The target is an Hsp20/alpha crystallin family protein, one of the small heat shock proteins, from Candidatus Lokiarchaeota.

Target sequence: MALVENEKSKAMQESKTKEEQDEVYYRVFPDMRRRINYEDKKIFIEVSLPGVKKENITLKVLPTWFHLIGRRGHMEYSANQAFGAEVVPEKTKAKYDNGLLEITAYIRDPMDDAKEISL

Its binding site is a stretch of beta strands and adjoining loops, which a 94-residue minibinder meets mainly with its fourth and fifth helices.

Starting binder: QSLIDYRTPEAKEILINKYGVSEEQFDYYKGSPSFMTFLESVFFKKANKLAYKGGPAGQDKMDEMMEKVTDKKLSDEEKLKELIKLIKELEANQ

Computed backbone of the complex, before any changes:
Amino acid sequence: MALVENEKSKAMQESKTKEEQDEVYYRVFPDMRRRINYEDKKIFIEVSLPGVKKENITLKVLPTWFHLIGRRGHMEYSANQAFGAEVVPEKTKAKYDNGLLEITAYIRDPMDDAKEISL
Amino acid sequence: QSLIDYRTPEAKEILINKYGVSEEQFDYYKGSPSFMTFLESVFFKKANKLAYKGGPAGQDKMDEMMEKVTDKKLSDEEKLKELIKLIKELEANQ
Repeated sequence: MALVENEKSKAMQESKTKEEQDEVYYRVFPDMRRRINYEDKKIFIEVSLPGVKKENITLKVLPTWFHLIGRRGHMEYSANQAFGAEVVPEKTKAKYDNGLLEITAYIRDPMDDAKEISL
Repeated sequence: QSLIDYRTPEAKEILINKYGVSEEQFDYYKGSPSFMTFLESVFFKKANKLAYKGGPAGQDKMDEMMEKVTDKKLSDEEKLKELIKLIKELEANQ
């Protein structure tokens, strides 16, 4: 059951990639800096994507890693990186200006799943 | 072969010997609600390392898998299967 769904999703995803992707001949790991502030429970990631237009950036976030693609002509910046801690994907923020992508991720607090018990 | 209960002694031995998991980590996470997330991080680390060793072709496969597993329709179990499949593919190409 799950394998059939994966095959359909895989085929659709691959089709979109071919249609949207011009010939990419250079894959480059972007310059980035990561700072983890455990006291504030934040992770800051700055990624340099010179010449990449905002609409050509794909950023996807999972609890322990992120997936980043930025295309500029025949060049593609690509990173699949660990955050260094478990984060909350739904709280993750990003802004892009002047070739700099700034990602703010929030370290998961176990109390986020806490349930209040009525007395 | 297929997704098997990762809590078995056989799975424990594989995770320790091939994936760099310590016995303390396994014993701690085995009973934790974060066990699937822990496994995801372990398999991702292995896949990413192998993909970089495989050069552009390996990195292409890593990117393809990442696009697939970020699909919100996949369960955690299905995501782990895709990671394991990629690891086996990359290992076969060494």

On the target, Leu62 and Trp65 offer hydrophobic surface, Thr64, His67, Ser78 and Asn80 offer polar groups, and Arg27 and Lys60 carry positive charges. Each mutant below is compared with the template, the best design up to that point. Every gain or loss described, like every structure, is estimated by computation rather than measured.

## Mutant 1: S41N+E78Y

The predicted effect of S41N+E78Y is negative. In the template, binder Ser41 on helix 4 rests against target Thr64, while binder Glu78 on helix 6 has no lasting contact with the target. The mutant cannot be placed reliably. Asparagine may be too large beside Thr64, but either substitution could be responsible, and neither is kept.

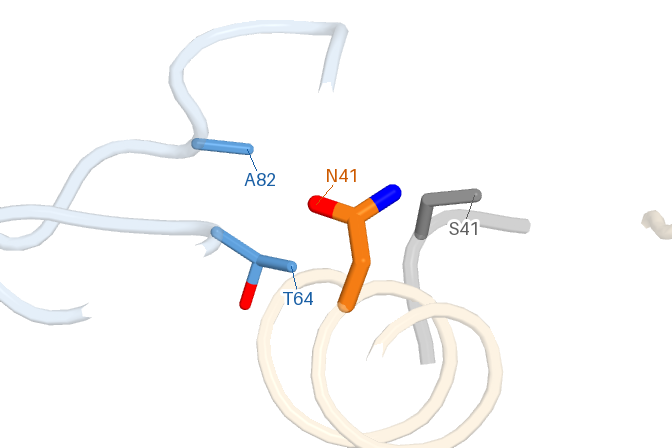
S41N near target Thr64 and Ala82, with the old side chain in gray, the new one in orange and target residues in blue. Throughout, dashed lines are the polar contacts of just the one model drawn; the discussion ignores those that don't recur across predictions.

## Mutant 2: D63S

D63S makes the design less likely to bind, by the model. Binder Asp63, on helix 5, forms a salt bridge with target Arg27 and hydrogen bonds with Ser78 and Asn80, although it lies near the like-charged Glu76. The serine mutant has no dependable pose. Any relief from repulsion is probably outweighed by losing the charge and reach of aspartate, so the starting design remains the template.

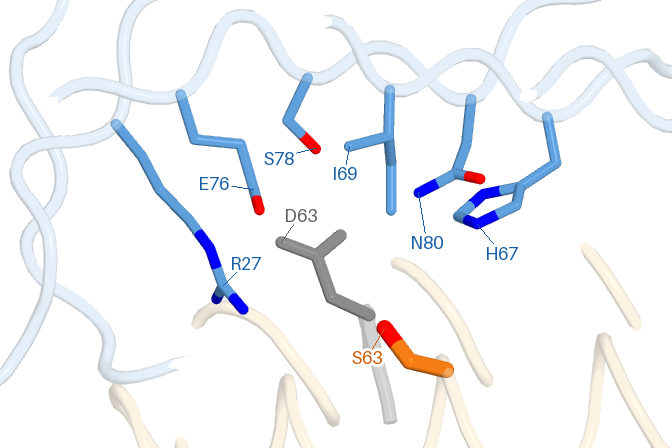
D63S among target Arg27, His67, Glu76, Ser78 and Asn80.

## Mutant 3: L83I

L83I has a positive predicted effect. Binder Leu83, on helix 6, lies against target Trp65, whereas isoleucine makes no consistent target contact and the binder shifts its pose. Binder Phe44 gains contact with target Leu62 and leaves Asn80, while target Trp65 gains binder Asn48 and loses Met66. The benefit may come from this reseating, perhaps because a beta-branched side chain fits differently between the helices. L83I joins the template.

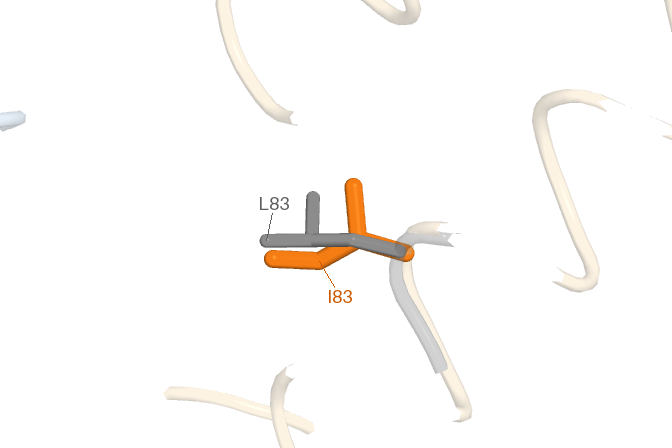
L83I, with the old binder laid onto the new pose and no target residue near enough to draw.

## Mutant 4: D63S

On the new template, the predicted effect of D63S is strongly negative. Binder Asp63 still bonds with target Arg27, Ser78 and Asn80, and now also leans on His67. Serine again leaves the docking uncertain. The same direction of effect on both templates suggests that this polar network is an anchor, and aspartate stays.

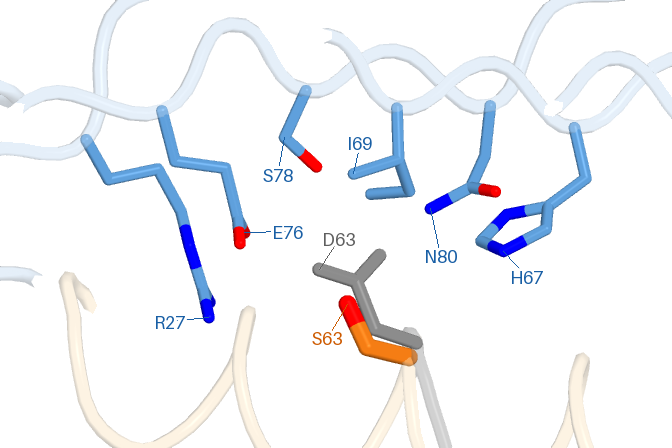
D63S laid onto the template's pose, near target Arg27, His67, Ser78 and Asn80.

## Mutant 5: K45Y

With K45Y, the model finds binding far less likely. Binder Lys45, on helix 4, only grazes target Trp65. An aromatic ring could in principle stack on that tryptophan, yet no convincing complex emerges. So faint an original contact does not explain so large a loss, and the mutant is dropped.

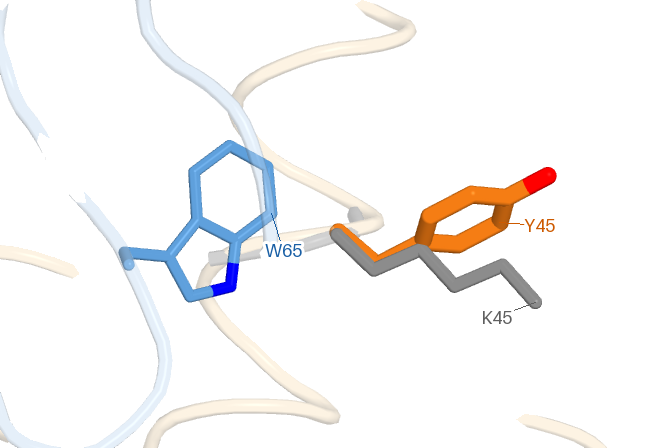
K45Y superimposed on the template's pose, beside target Trp65.

## Mutant 6: V69A

V69A carries a large negative predicted effect. Binder Val69, on helix 5, is just within reach of target Leu62, and the alanine mutant finds no clear position on the target. Alanine generally suits helices, so the cost may lie in removing hydrophobic bulk that supports the binder's own packing. Valine is retained.

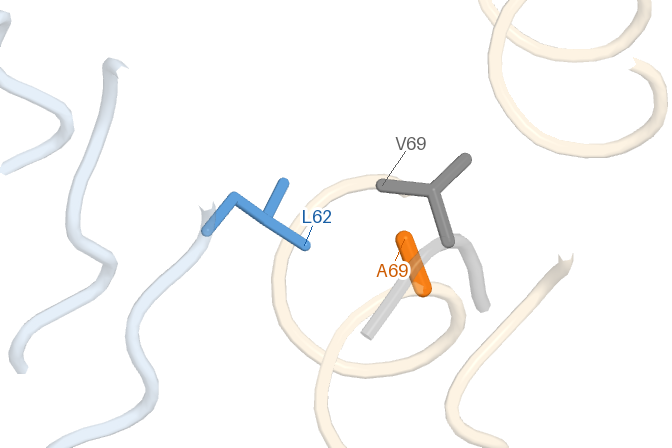
V69A in the template's pose, with target Leu62.

## Mutant 7: N48I

The N48I mutant is much less likely to bind, according to the model. Binder Asn48, on helix 4, sits against target Trp65 and hydrogen bonds to the backbone of Asn80. Isoleucine offers greasy surface but has no side-chain group to make that bond, which may be why the mutant's placement is unreliable. The template is unchanged.

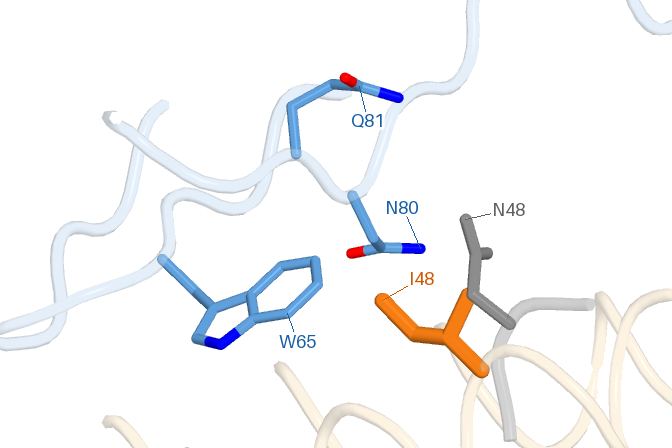
N48I with target Trp65, Asn80 and Gln81.

## Mutant 8: K45F

For K45F, the predicted effect is sharply negative. The glancing contact of binder Lys45 with target Trp65 gives way to a poorly defined complex, and lysine stays. Since phenylalanine fares like tyrosine, the hydroxyl is unlikely to be the problem. The position may need the charge or flexibility of lysine, though the contacts cannot settle this.

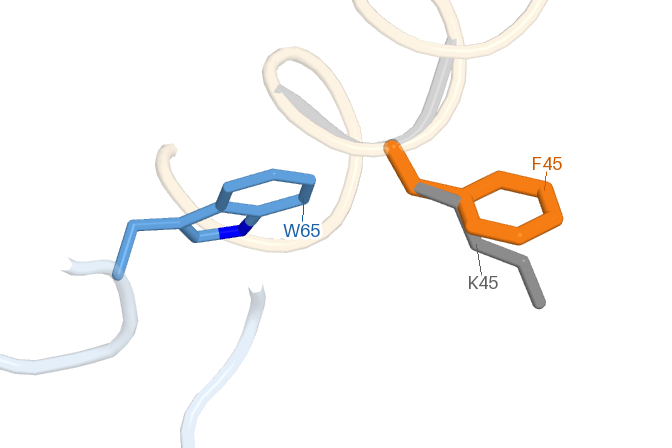
K45F overlaid on the template's pose, next to target Trp65.

## Mutant 9: M66G

M66G leaves the design far less likely to bind in the model. Binder Met66, in the middle of helix 5, presses against target His67 and Asn80, and with glycine no trustworthy pose is found. Glycine removes the side chain and also tends to loosen helices, so both the contact surface and its support may suffer. The substitution is discarded.

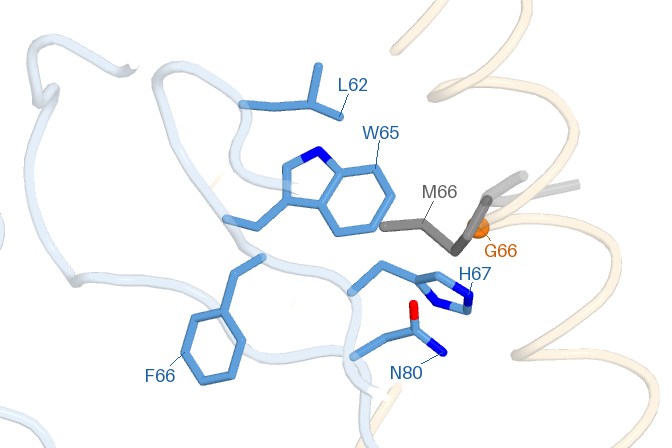
M66G facing target Leu62, Trp65, His67 and Asn80.

## Mutant 10: E40V

A strongly negative effect is predicted for E40V. In this template, binder Glu40 on helix 4 hydrogen bonds to Thr64 in a target loop. Valine is shorter, cannot make that bond and is less comfortable in a helix. Any of these could account for the uncertain docking, and glutamate remains.

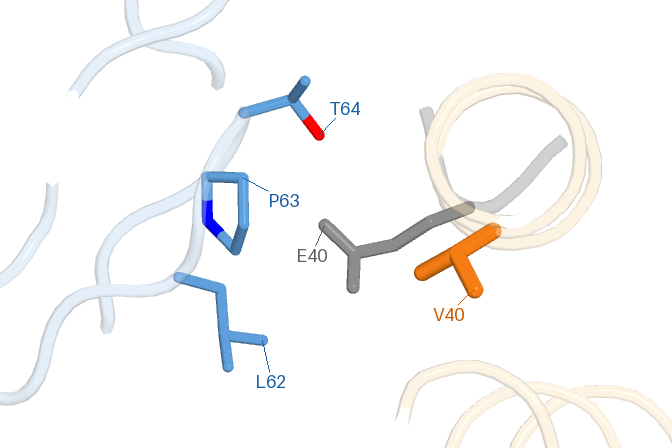
E40V placed in the template's pose, by target Leu62, Pro63 and Thr64.

## Mutant 11: Q59D

By the model, Q59D makes binding much less likely. Binder Gln59, on helix 5, brushes target Arg27. Aspartate might seem a natural partner for arginine, but the mutant has no well-defined binding mode and is set aside. Binder Asp60 and Asp63 already pair with that arginine, so another acid may simply crowd negative charge onto the same helix face.

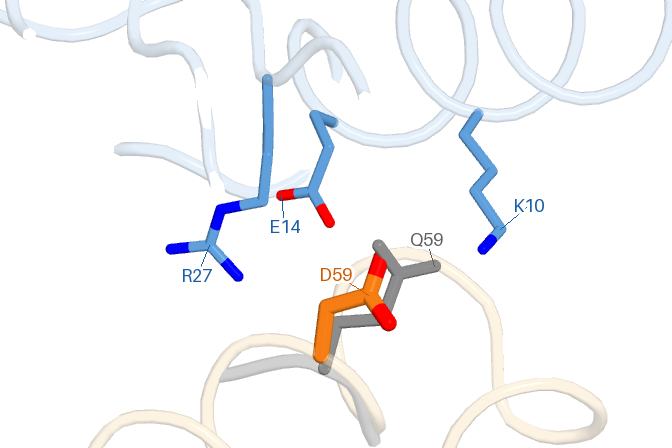
Q59D laid onto the template's pose, with target Lys10, Glu14 and Arg27.

## Mutant 12: I4V+P56F

I4V+P56F is more likely to bind, by the model. Binder Pro56, at the start of helix 5, scarcely reaches target Arg27, whereas phenylalanine lies against both Arg27 and Ser15. Binder Glu67 also gains packing against target Lys60. Position 4, on binder helix 1, has no stable target contact with either side chain.

Aromatic rings pair well with the flat, charged end of arginine, making P56F the more plausible contributor, but it is not tested alone. Both substitutions enter the template.

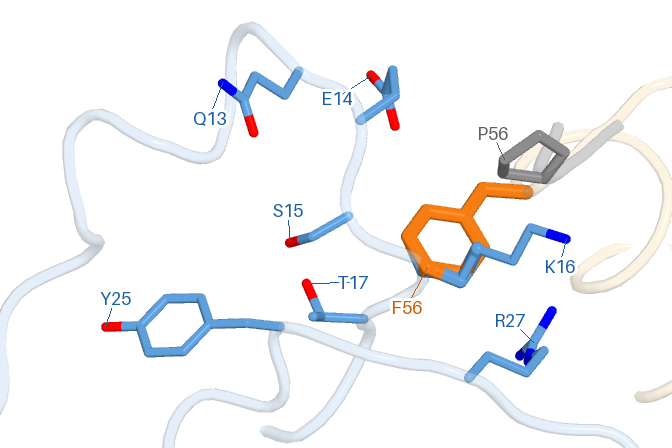
P56F with nearby target residues, including Ser15, Lys16, Tyr25 and Arg27.

## Mutant 13: V69A

Applied to this template, V69A again has a strongly negative predicted effect. This time the complex can be inspected: alanine, like valine, only skims target Leu62. Binder Thr37 even gains a hydrogen bond to target Glu86, and binder Met66 now meets Leu62. These contacts do not explain the loss, and they show that added contacts need not mean a better design. Valine stays.

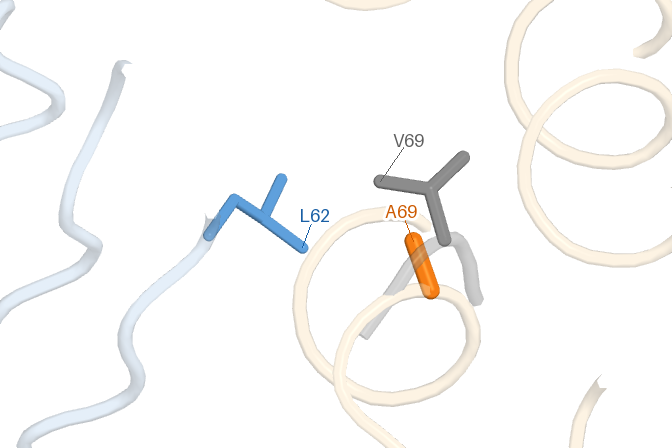
V69A beside target Leu62.

## Mutant 14: S34R

The effect predicted for S34R is positive. Ser34, in the binder loop before helix 4, hydrogen bonds to target Glu86. Arginine instead forms salt bridges with Glu86 and Asp113, and lies against target Arg108 despite their like charges. Binder Pro33 also comes to rest on Asp113, while binder Glu67 loses its packing on target Lys60.

A long, positive side chain that spans both acids appears to be worth the nearby repulsion. S34R is carried forward.

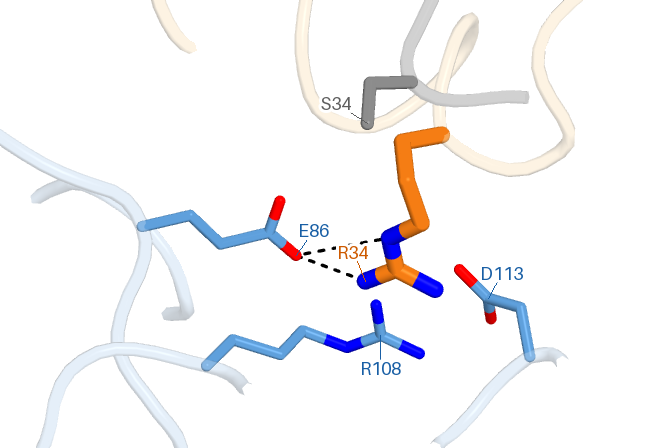
S34R with target Glu86, Arg108 and Asp113.

## Mutant 15: V69A+K88N

The model rates V69A+K88N far less likely to bind. Binder position 69 keeps its marginal contact with target Leu62, and position 88, on helix 6, has no steady target partner before or after. Binder Glu40 gains contact with Leu62, which does not account for the decline. The earlier V69A mutants point to alanine as the likely cause, leaving the effect of K88N unknown. Neither is adopted.

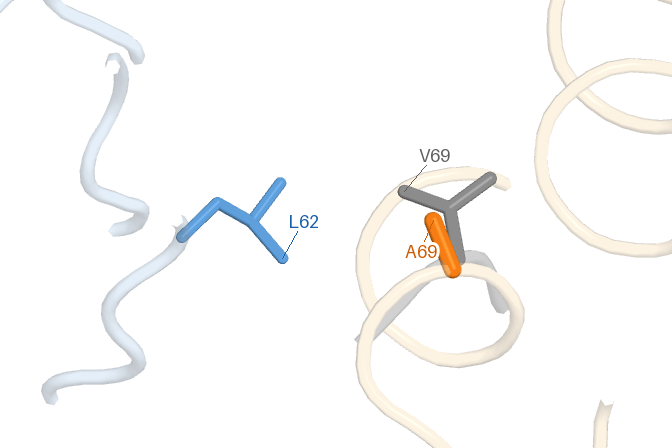
V69A from the double mutant, near target Leu62.

## Mutant 16: E67D

E67D is predicted to have a negative effect. Binder Glu67, on helix 5, both rests on target His67 and hydrogen bonds to it. The shorter aspartate trades these contacts for a salt bridge with target Lys60, and binder Phe56 picks up target Tyr26. With charge conserved, the result suggests that reaching the histidine matters more than the new ion pair. Glutamate is kept.

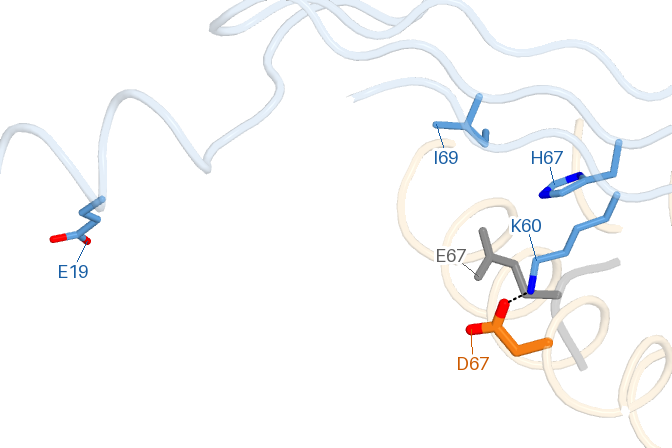
E67D among target Glu19, Lys60, His67 and Ile69.

## Mutant 17: T70L

With T70L, the predicted effect is large and negative. Binder Thr70, near the end of helix 5, nestles against target Lys60 and Leu62. Leucine keeps both contacts and adds His67, so no lost partner explains the result. The larger side chain may fit awkwardly, or the threonine hydroxyl may be useful at this partly polar spot. The template stands.

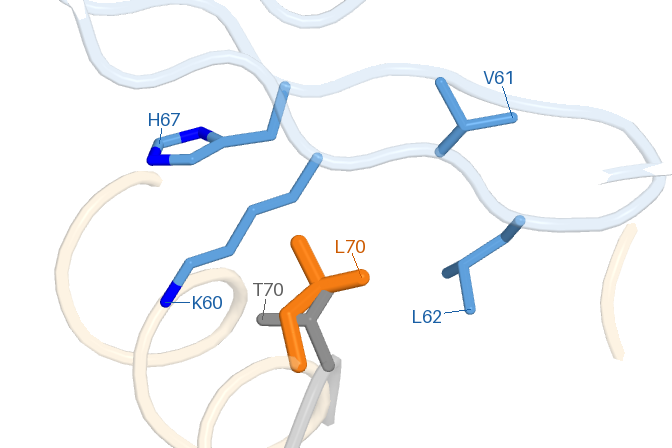
T70L with target Lys60, Val61, Leu62 and His67.

## The final design and what the target favors

The best design combines I4V+S34R+P56F+L83I and is, by the model, far more likely to bind than the starting binder, with a confidently predicted interface.

Final binder: QSLVDYRTPEAKEILINKYGVSEEQFDYYKGSPRFMTFLESVFFKKANKLAYKGGFAGQDKMDEMMEKVTDKKLSDEEKLKEIIKLIKELEANQ

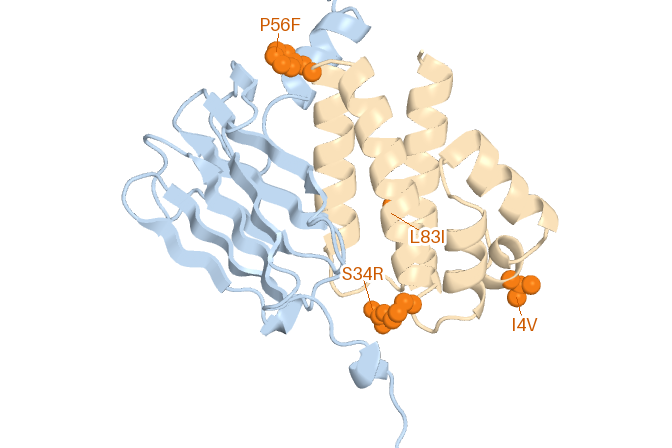
The whole final complex, with the target in pale blue, the binder in pale orange and side chains that differ from the start as orange spheres.

Against the target's strands, the predictions favor a helix with well-placed acids. Binder Asp60 and Asp63 pair with target Arg27, and Asp63 also bonds to Ser78 and Asn80. Long side chains at binder Met66 and Glu67 reach target His67, while the compact binder Thr70 fits against Lys60 and Leu62. An aromatic ring at binder position 56 appears to suit Arg27, although its gain comes together with I4V.

On helix 4, binder Phe44 covers target Leu62 and Trp65, and the predictions favor keeping the flanking Glu40, Lys45 and Asn48 over the more hydrophobic replacements tried. They also favor arginine at binder position 34, reaching target Glu86 and Asp113. Behind the interface, isoleucine at binder position 83 and valine at 69 are preferred despite little direct contact.

The binder changes to avoid, by these predictions, are shortening the side chains at 63, 66, 67 or 69, adding an aspartate at 59, and placing an aromatic ring at 45 or a branched hydrophobic residue at 40, 48 or 70.